# Designing a minibinder against PyrR

The target is the bacterial bifunctional protein PyrR.

Target sequence: MEQGKQVLMQGEEVQRTISRMAHEIVEKNGGTENLALIGIRSKGAHLVRRIAGKIEKLNGITPPVGIIDITPYRDDIERVGKLAEPPSMNLPVSVHEKTVVLVDDVIYRGRTIRAALELVSQLGKPRRVLVAILVDRGERELPIKADIVGKNVRVADSQRVNVLLQESDGVDQVTVTEFRQRK

Starting binder sequence: ESNLEYMYEFMKDYLKKPEYLKEFKEFFKKFLKKKNLENEPEFQKILKGDFEKIIFDEEGFKKLDGEFQIYLLVAFSLFYEKQKEKEKNQ

All structures and binding changes described here are computational predictions, not experimental observations.

## The target surface around P143 and R114

The first mutant combines Y6→R, F76→R and L78→I in the binder, and scores far below the starting sequence. Originally, Y6 lies against target P143, I144 and K145, F76 also meets P143, and L78 touches target I77 and R114. The model cannot place the mutant reliably. Arginine may suit the nonpolar P143 patch poorly, but the edits cannot be judged separately.

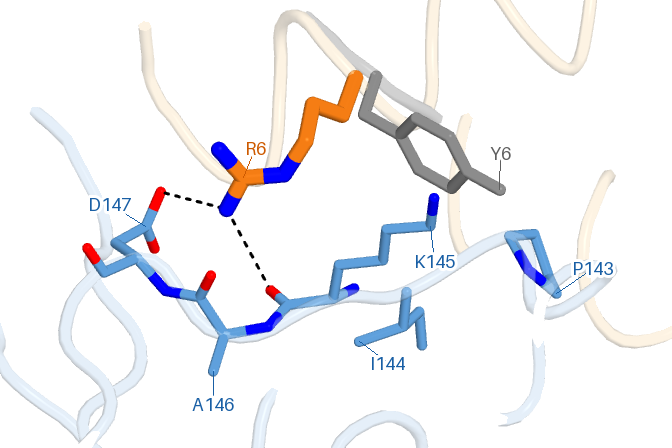
Binder Y6→R near target P143, I144 and K145, with the old side chain gray, the new one orange and target residues blue. Only one of the repeated predictions is pictured each time, with dashes for its possible hydrogen bonds; the text counts only contacts that most of the models share.

S77→T, in binder helix 6, raises predicted affinity, and this mutant becomes the parent sequence for further edits. Threonine keeps the backbone hydrogen bond to target R114, gives up the side-chain one, and gains contact with target P143 and I144. Its extra methyl group probably suits these nonpolar neighbors.

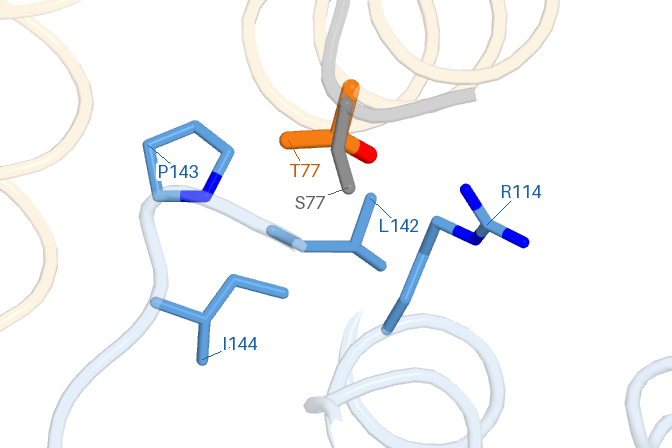
Binder S77→T beside target R114, P143 and I144.

With F10→E and F27→A, the binder is far less likely to bind, by the model, than the parent sequence. Position 10, in helix 1, still touches target P143, but now offers a charge instead of a ring. Position 27, in helix 2, has no consistent target contact either way, so any cost there may involve the binder's own fold.

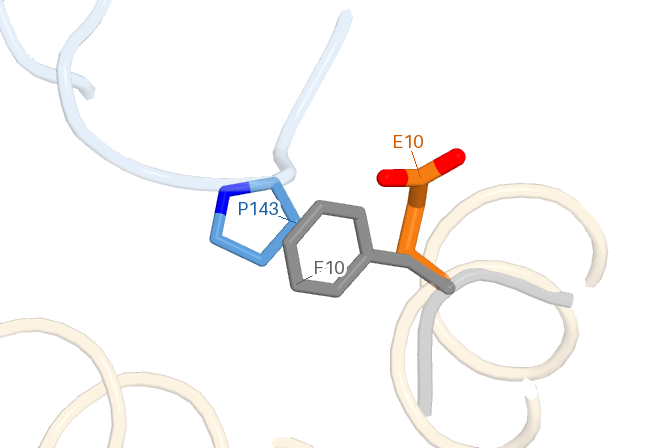
Binder F10→E next to target P143.

## Along binder helix 6

The mutant carrying E67→N and L78→Y scores above the parent sequence, and both edits are kept. N67 retains contact with target S121 and K125 and adds G124, while Y78 rests on target R114 as leucine did. Nearby, binder Y71 gains a hydrogen bond to target E118, and binder V74 reaches target L117. Either edit could be responsible.

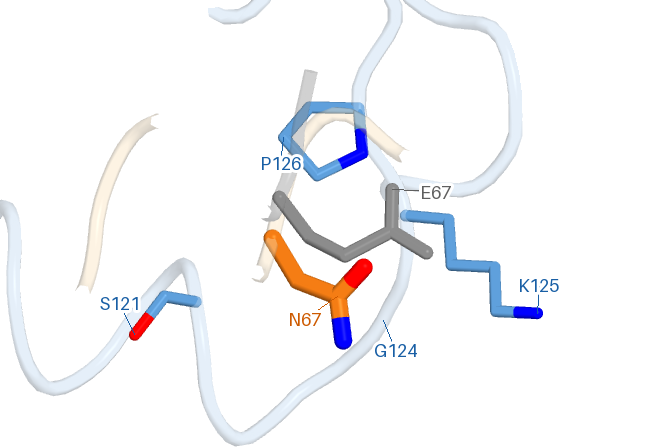
Binder E67→N beside target S121, G124 and K125.

Combining F10→E, T77→S and Y78→L lowers predicted affinity. Serine hydrogen-bonds to target R114 but loses threonine's contacts with target P143 and I144, undoing an earlier gain. L78 keeps target R114 and adds target E78, while E10 again sets a charge against P143.

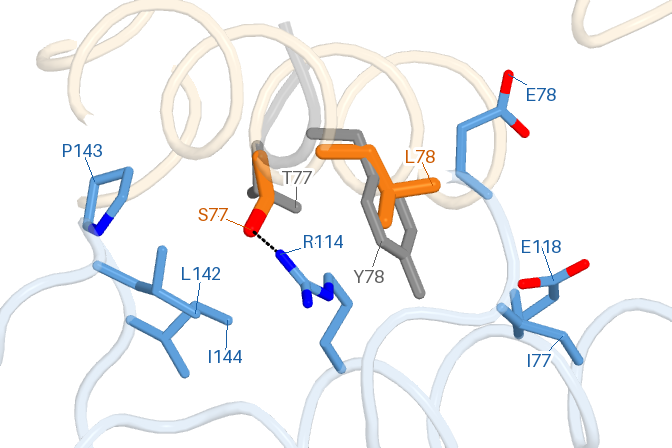
Binder T77→S and Y78→L near target E78, R114, P143 and I144.

A mutant with F10→Q, N67→S and Y78→E scores below the parent sequence. Q10 stays against target P143, and S67 hydrogen-bonds to the backbone of target S121 but loses G124. Binder E78 still meets target R114, yet sits close to target E118, where repulsion between the acids may contribute.

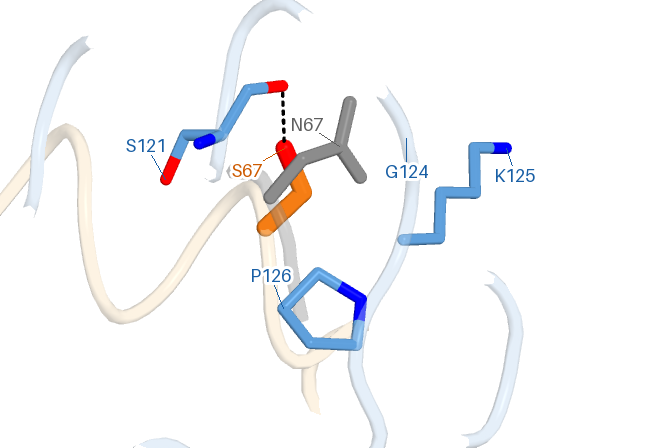
Binder N67→S near target S121, G124 and K125.

S2→K, I70→Y and E81→W together give much lower predicted affinity. Position 2 only grazes the target in either form. Y70 keeps target L117 and trades S121 for V129, hydrogen-bonding to its backbone. W81 reaches target R109 and P143 but cannot make glutamate's salt bridges to target R111 and R114, a plausible cost that this mutant does not isolate.

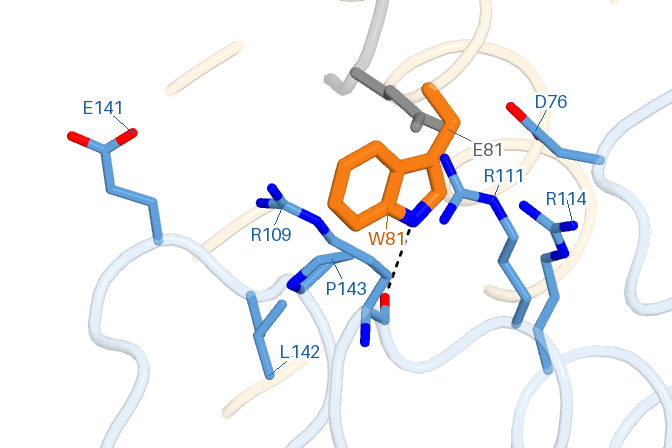
Binder E81→W among target R109, R111, R114 and L142.

## The binder's periphery and central face

G60→A, in binder helix 5, scores about level with the parent sequence and is not kept. Neither residue makes lasting contact with the target, which may be why the added methyl group matters little.

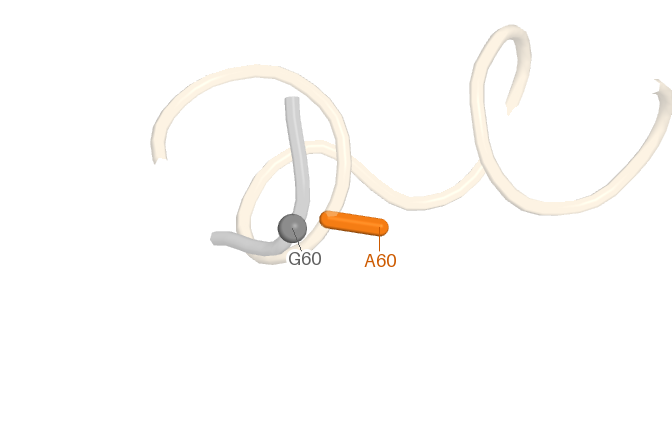
Binder G60→A, with no target residue near enough to be drawn.

F76→I leaves predicted affinity essentially unchanged, so the parent sequence stands. The phenylalanine only brushes target P143, and isoleucine has no regular partner on the target. The ring appears to add little to this version of the interface.

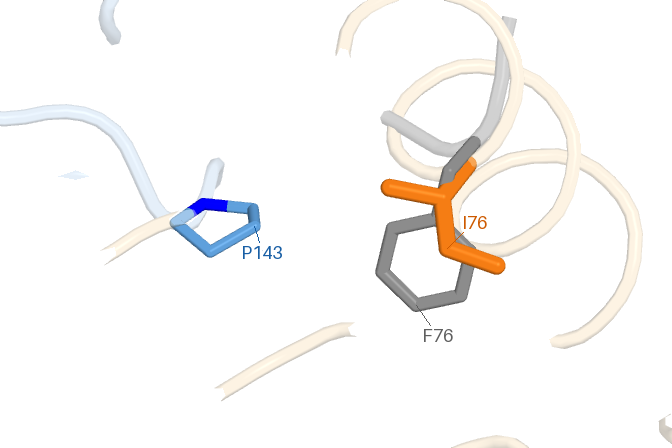
Binder F76→I near target P143.

The combination of F10→L, F31→R and I70→R is much less likely to bind, by the model. L10 still touches target P143, and R31 turns a marginal contact with target E118 into a salt bridge. R70 hydrogen-bonds to target S121 and reaches V129, but leaves L117. The new polar contacts may not repay the loss of large hydrophobic side chains.

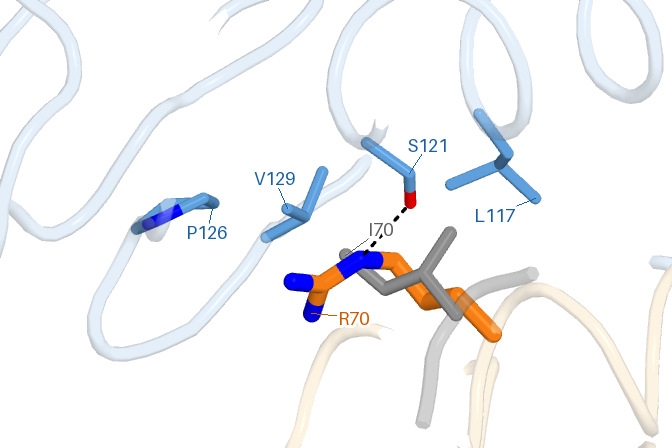
Binder I70→R beside target L117, S121 and V129.

T77→W with Y78→W scores far below the parent sequence. Both tryptophans retain the earlier partners, with W77 adding target G110 and R114, and W78 adding target D75, D76 and I77. Elsewhere, binder N3 and Y71 lose hydrogen bonds to target K145 and E118, respectively. The adjacent bulky rings may shift how the binder sits.

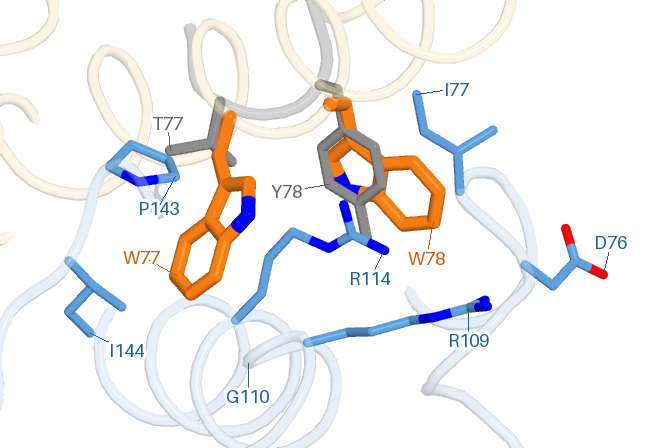
Binder T77→W and Y78→W near target D76, I77, R114 and P143.

Pairing M7→W with F10→V in helix 1 makes predicted affinity far lower. W7 keeps methionine's contacts with target L117 and I144 and adds a hydrogen bond to the backbone of target P143, which V10 still touches. Binder Y6 loses I144, but the contacts do not readily explain so large a drop.

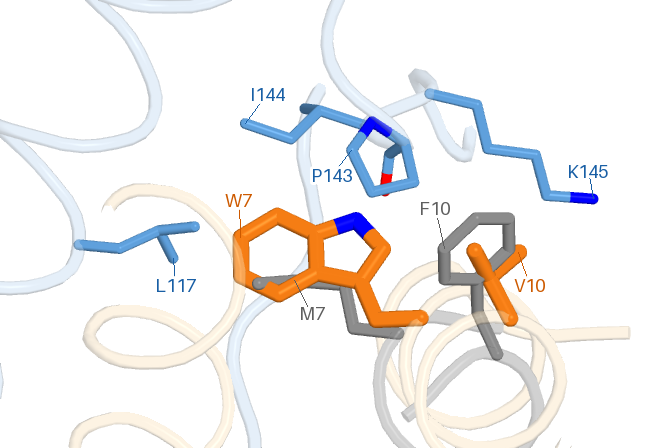
Binder M7→W and F10→V beside target L117, P143 and I144.

## The target loops around K145 and K125

With N3→L and G66→Y, the binder is about as likely to bind, by the model, as the parent sequence, and neither edit is kept. L3 loses asparagine's hydrogen bond to the backbone of target K145 but gains target L117 and I144. Y66 spreads along target P126 to V129, where glycine hardly reaches P126. Gains and losses may cancel.

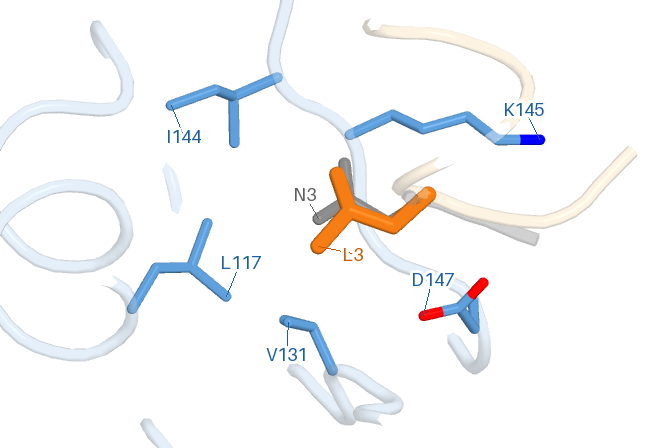
Binder N3→L among target L117, V131, I144 and K145.

N3→D alone scores below the parent sequence. Position 3 keeps its hydrogen bonds to target K145 and D147 but no longer nestles against K145, and binder E1 loses its backbone hydrogen bond to that lysine. A negative charge near target D147 may be unfavorable.

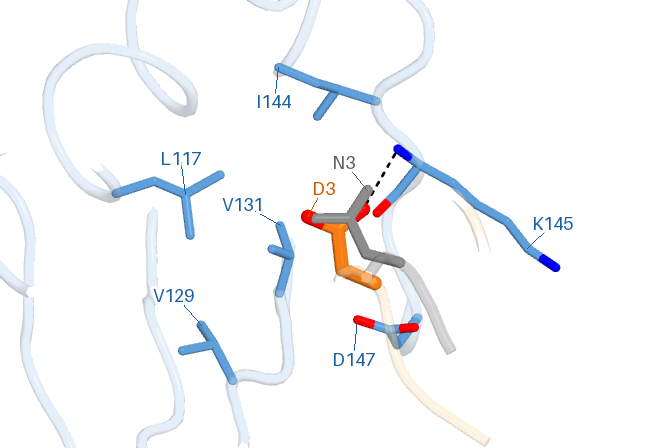
Binder N3→D near target V131, K145 and D147.

For N67→Y, predicted affinity is much lower. Tyrosine keeps target S121 but loses G124 and K125. Binder D65 also parts from K125, and binder Y71 from target E118. The ring is probably too large for this spot, where a target helix gives way to a loop.

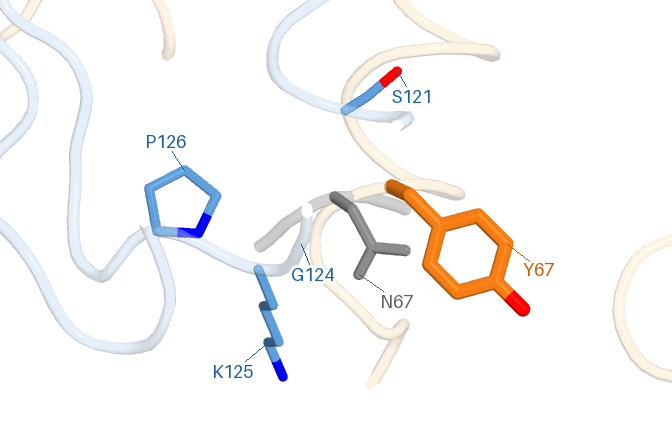
Binder N67→Y beside target S121, G124 and K125.

## Binder helix 2 and the target loop around I77

The mutant with K34→L, K35→R and G66→V scores above the parent sequence and replaces it. L34 settles against target E78, which lysine only skims. R35 preserves the salt bridge to target E118 and adds a hydrogen bond to the backbone of target I77, as arginine's branched tip allows. V66 extends a faint contact with target P126 across R127 and R128. Each could contribute.

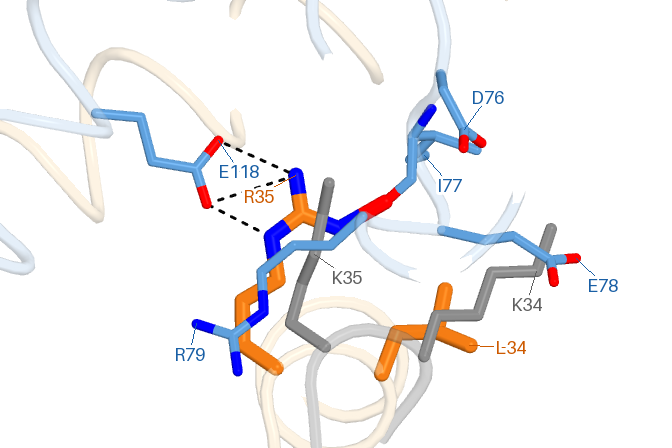
Binder K35→R and K34→L near target I77, E78 and E118.

R35→S, Y78→D and Y80→M make the binder less likely to bind, by the model. S35 hydrogen-bonds to the backbone of target G81 but loses target I77 and E118. D78 forms a salt bridge with target R114, yet leaves I77 and brings a negative charge close to E118, which may offset that gain. M80 keeps target P143 and adds L142.

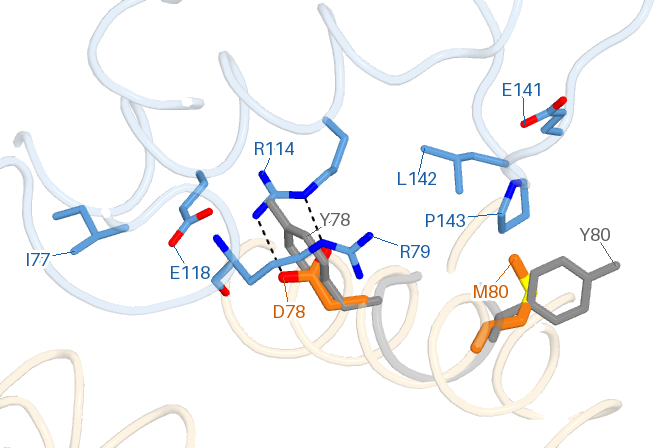
Binder Y78→D and Y80→M near target R114, E118, L142 and P143.

## The whole interface

The best design carries K34→L, K35→R, G66→V, E67→N, S77→T and L78→Y. It scores far above the start, and its interface is predicted with confidence.

Final binder sequence: ESNLEYMYEFMKDYLKKPEYLKEFKEFFKKFLKLRNLENEPEFQKILKGDFEKIIFDEEGFKKLDVNFQIYLLVAFTYFYEKQKEKEKNQ

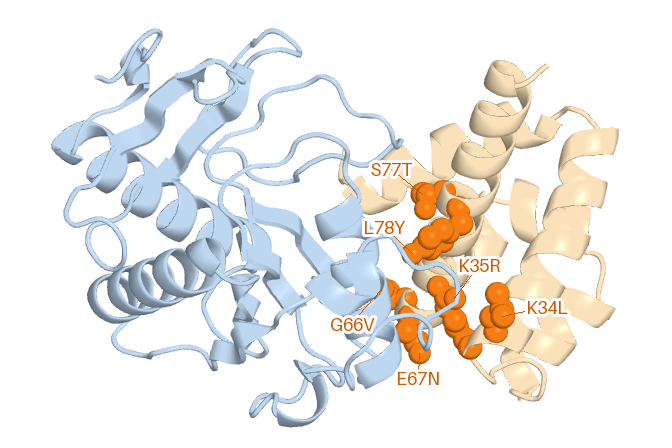
The final complex, with the target pale blue, the binder pale orange and side chains that differ from the start as orange spheres.

The predictions favor a largely nonpolar face over target L117, P143 and I144, formed by binder Y6, M7, F10, I70, T77 and Y80. Threonine outperforms serine at 77. Every mutant replacing F10 scores lower, although each also carries other edits.

Around that face, they favor complementary charges: binder E81 against target R111 and R114, R35 against target E118, and D65 against target K125. Binder Y71, V74 and Y78 cover the target helix bearing R114 and E118. Small neutral amides suit binder positions 3 and 67, while aliphatic side chains at 34 and 66 are supported only in combination with R35.

The predictions argue against aspartate at binder position 3 and tyrosine at 67. Less certainly, because the edits come in groups, they also disfavor acids at 78, charges on the nonpolar face, and tryptophans at 7, 77, 78 or 81, even when these add contacts.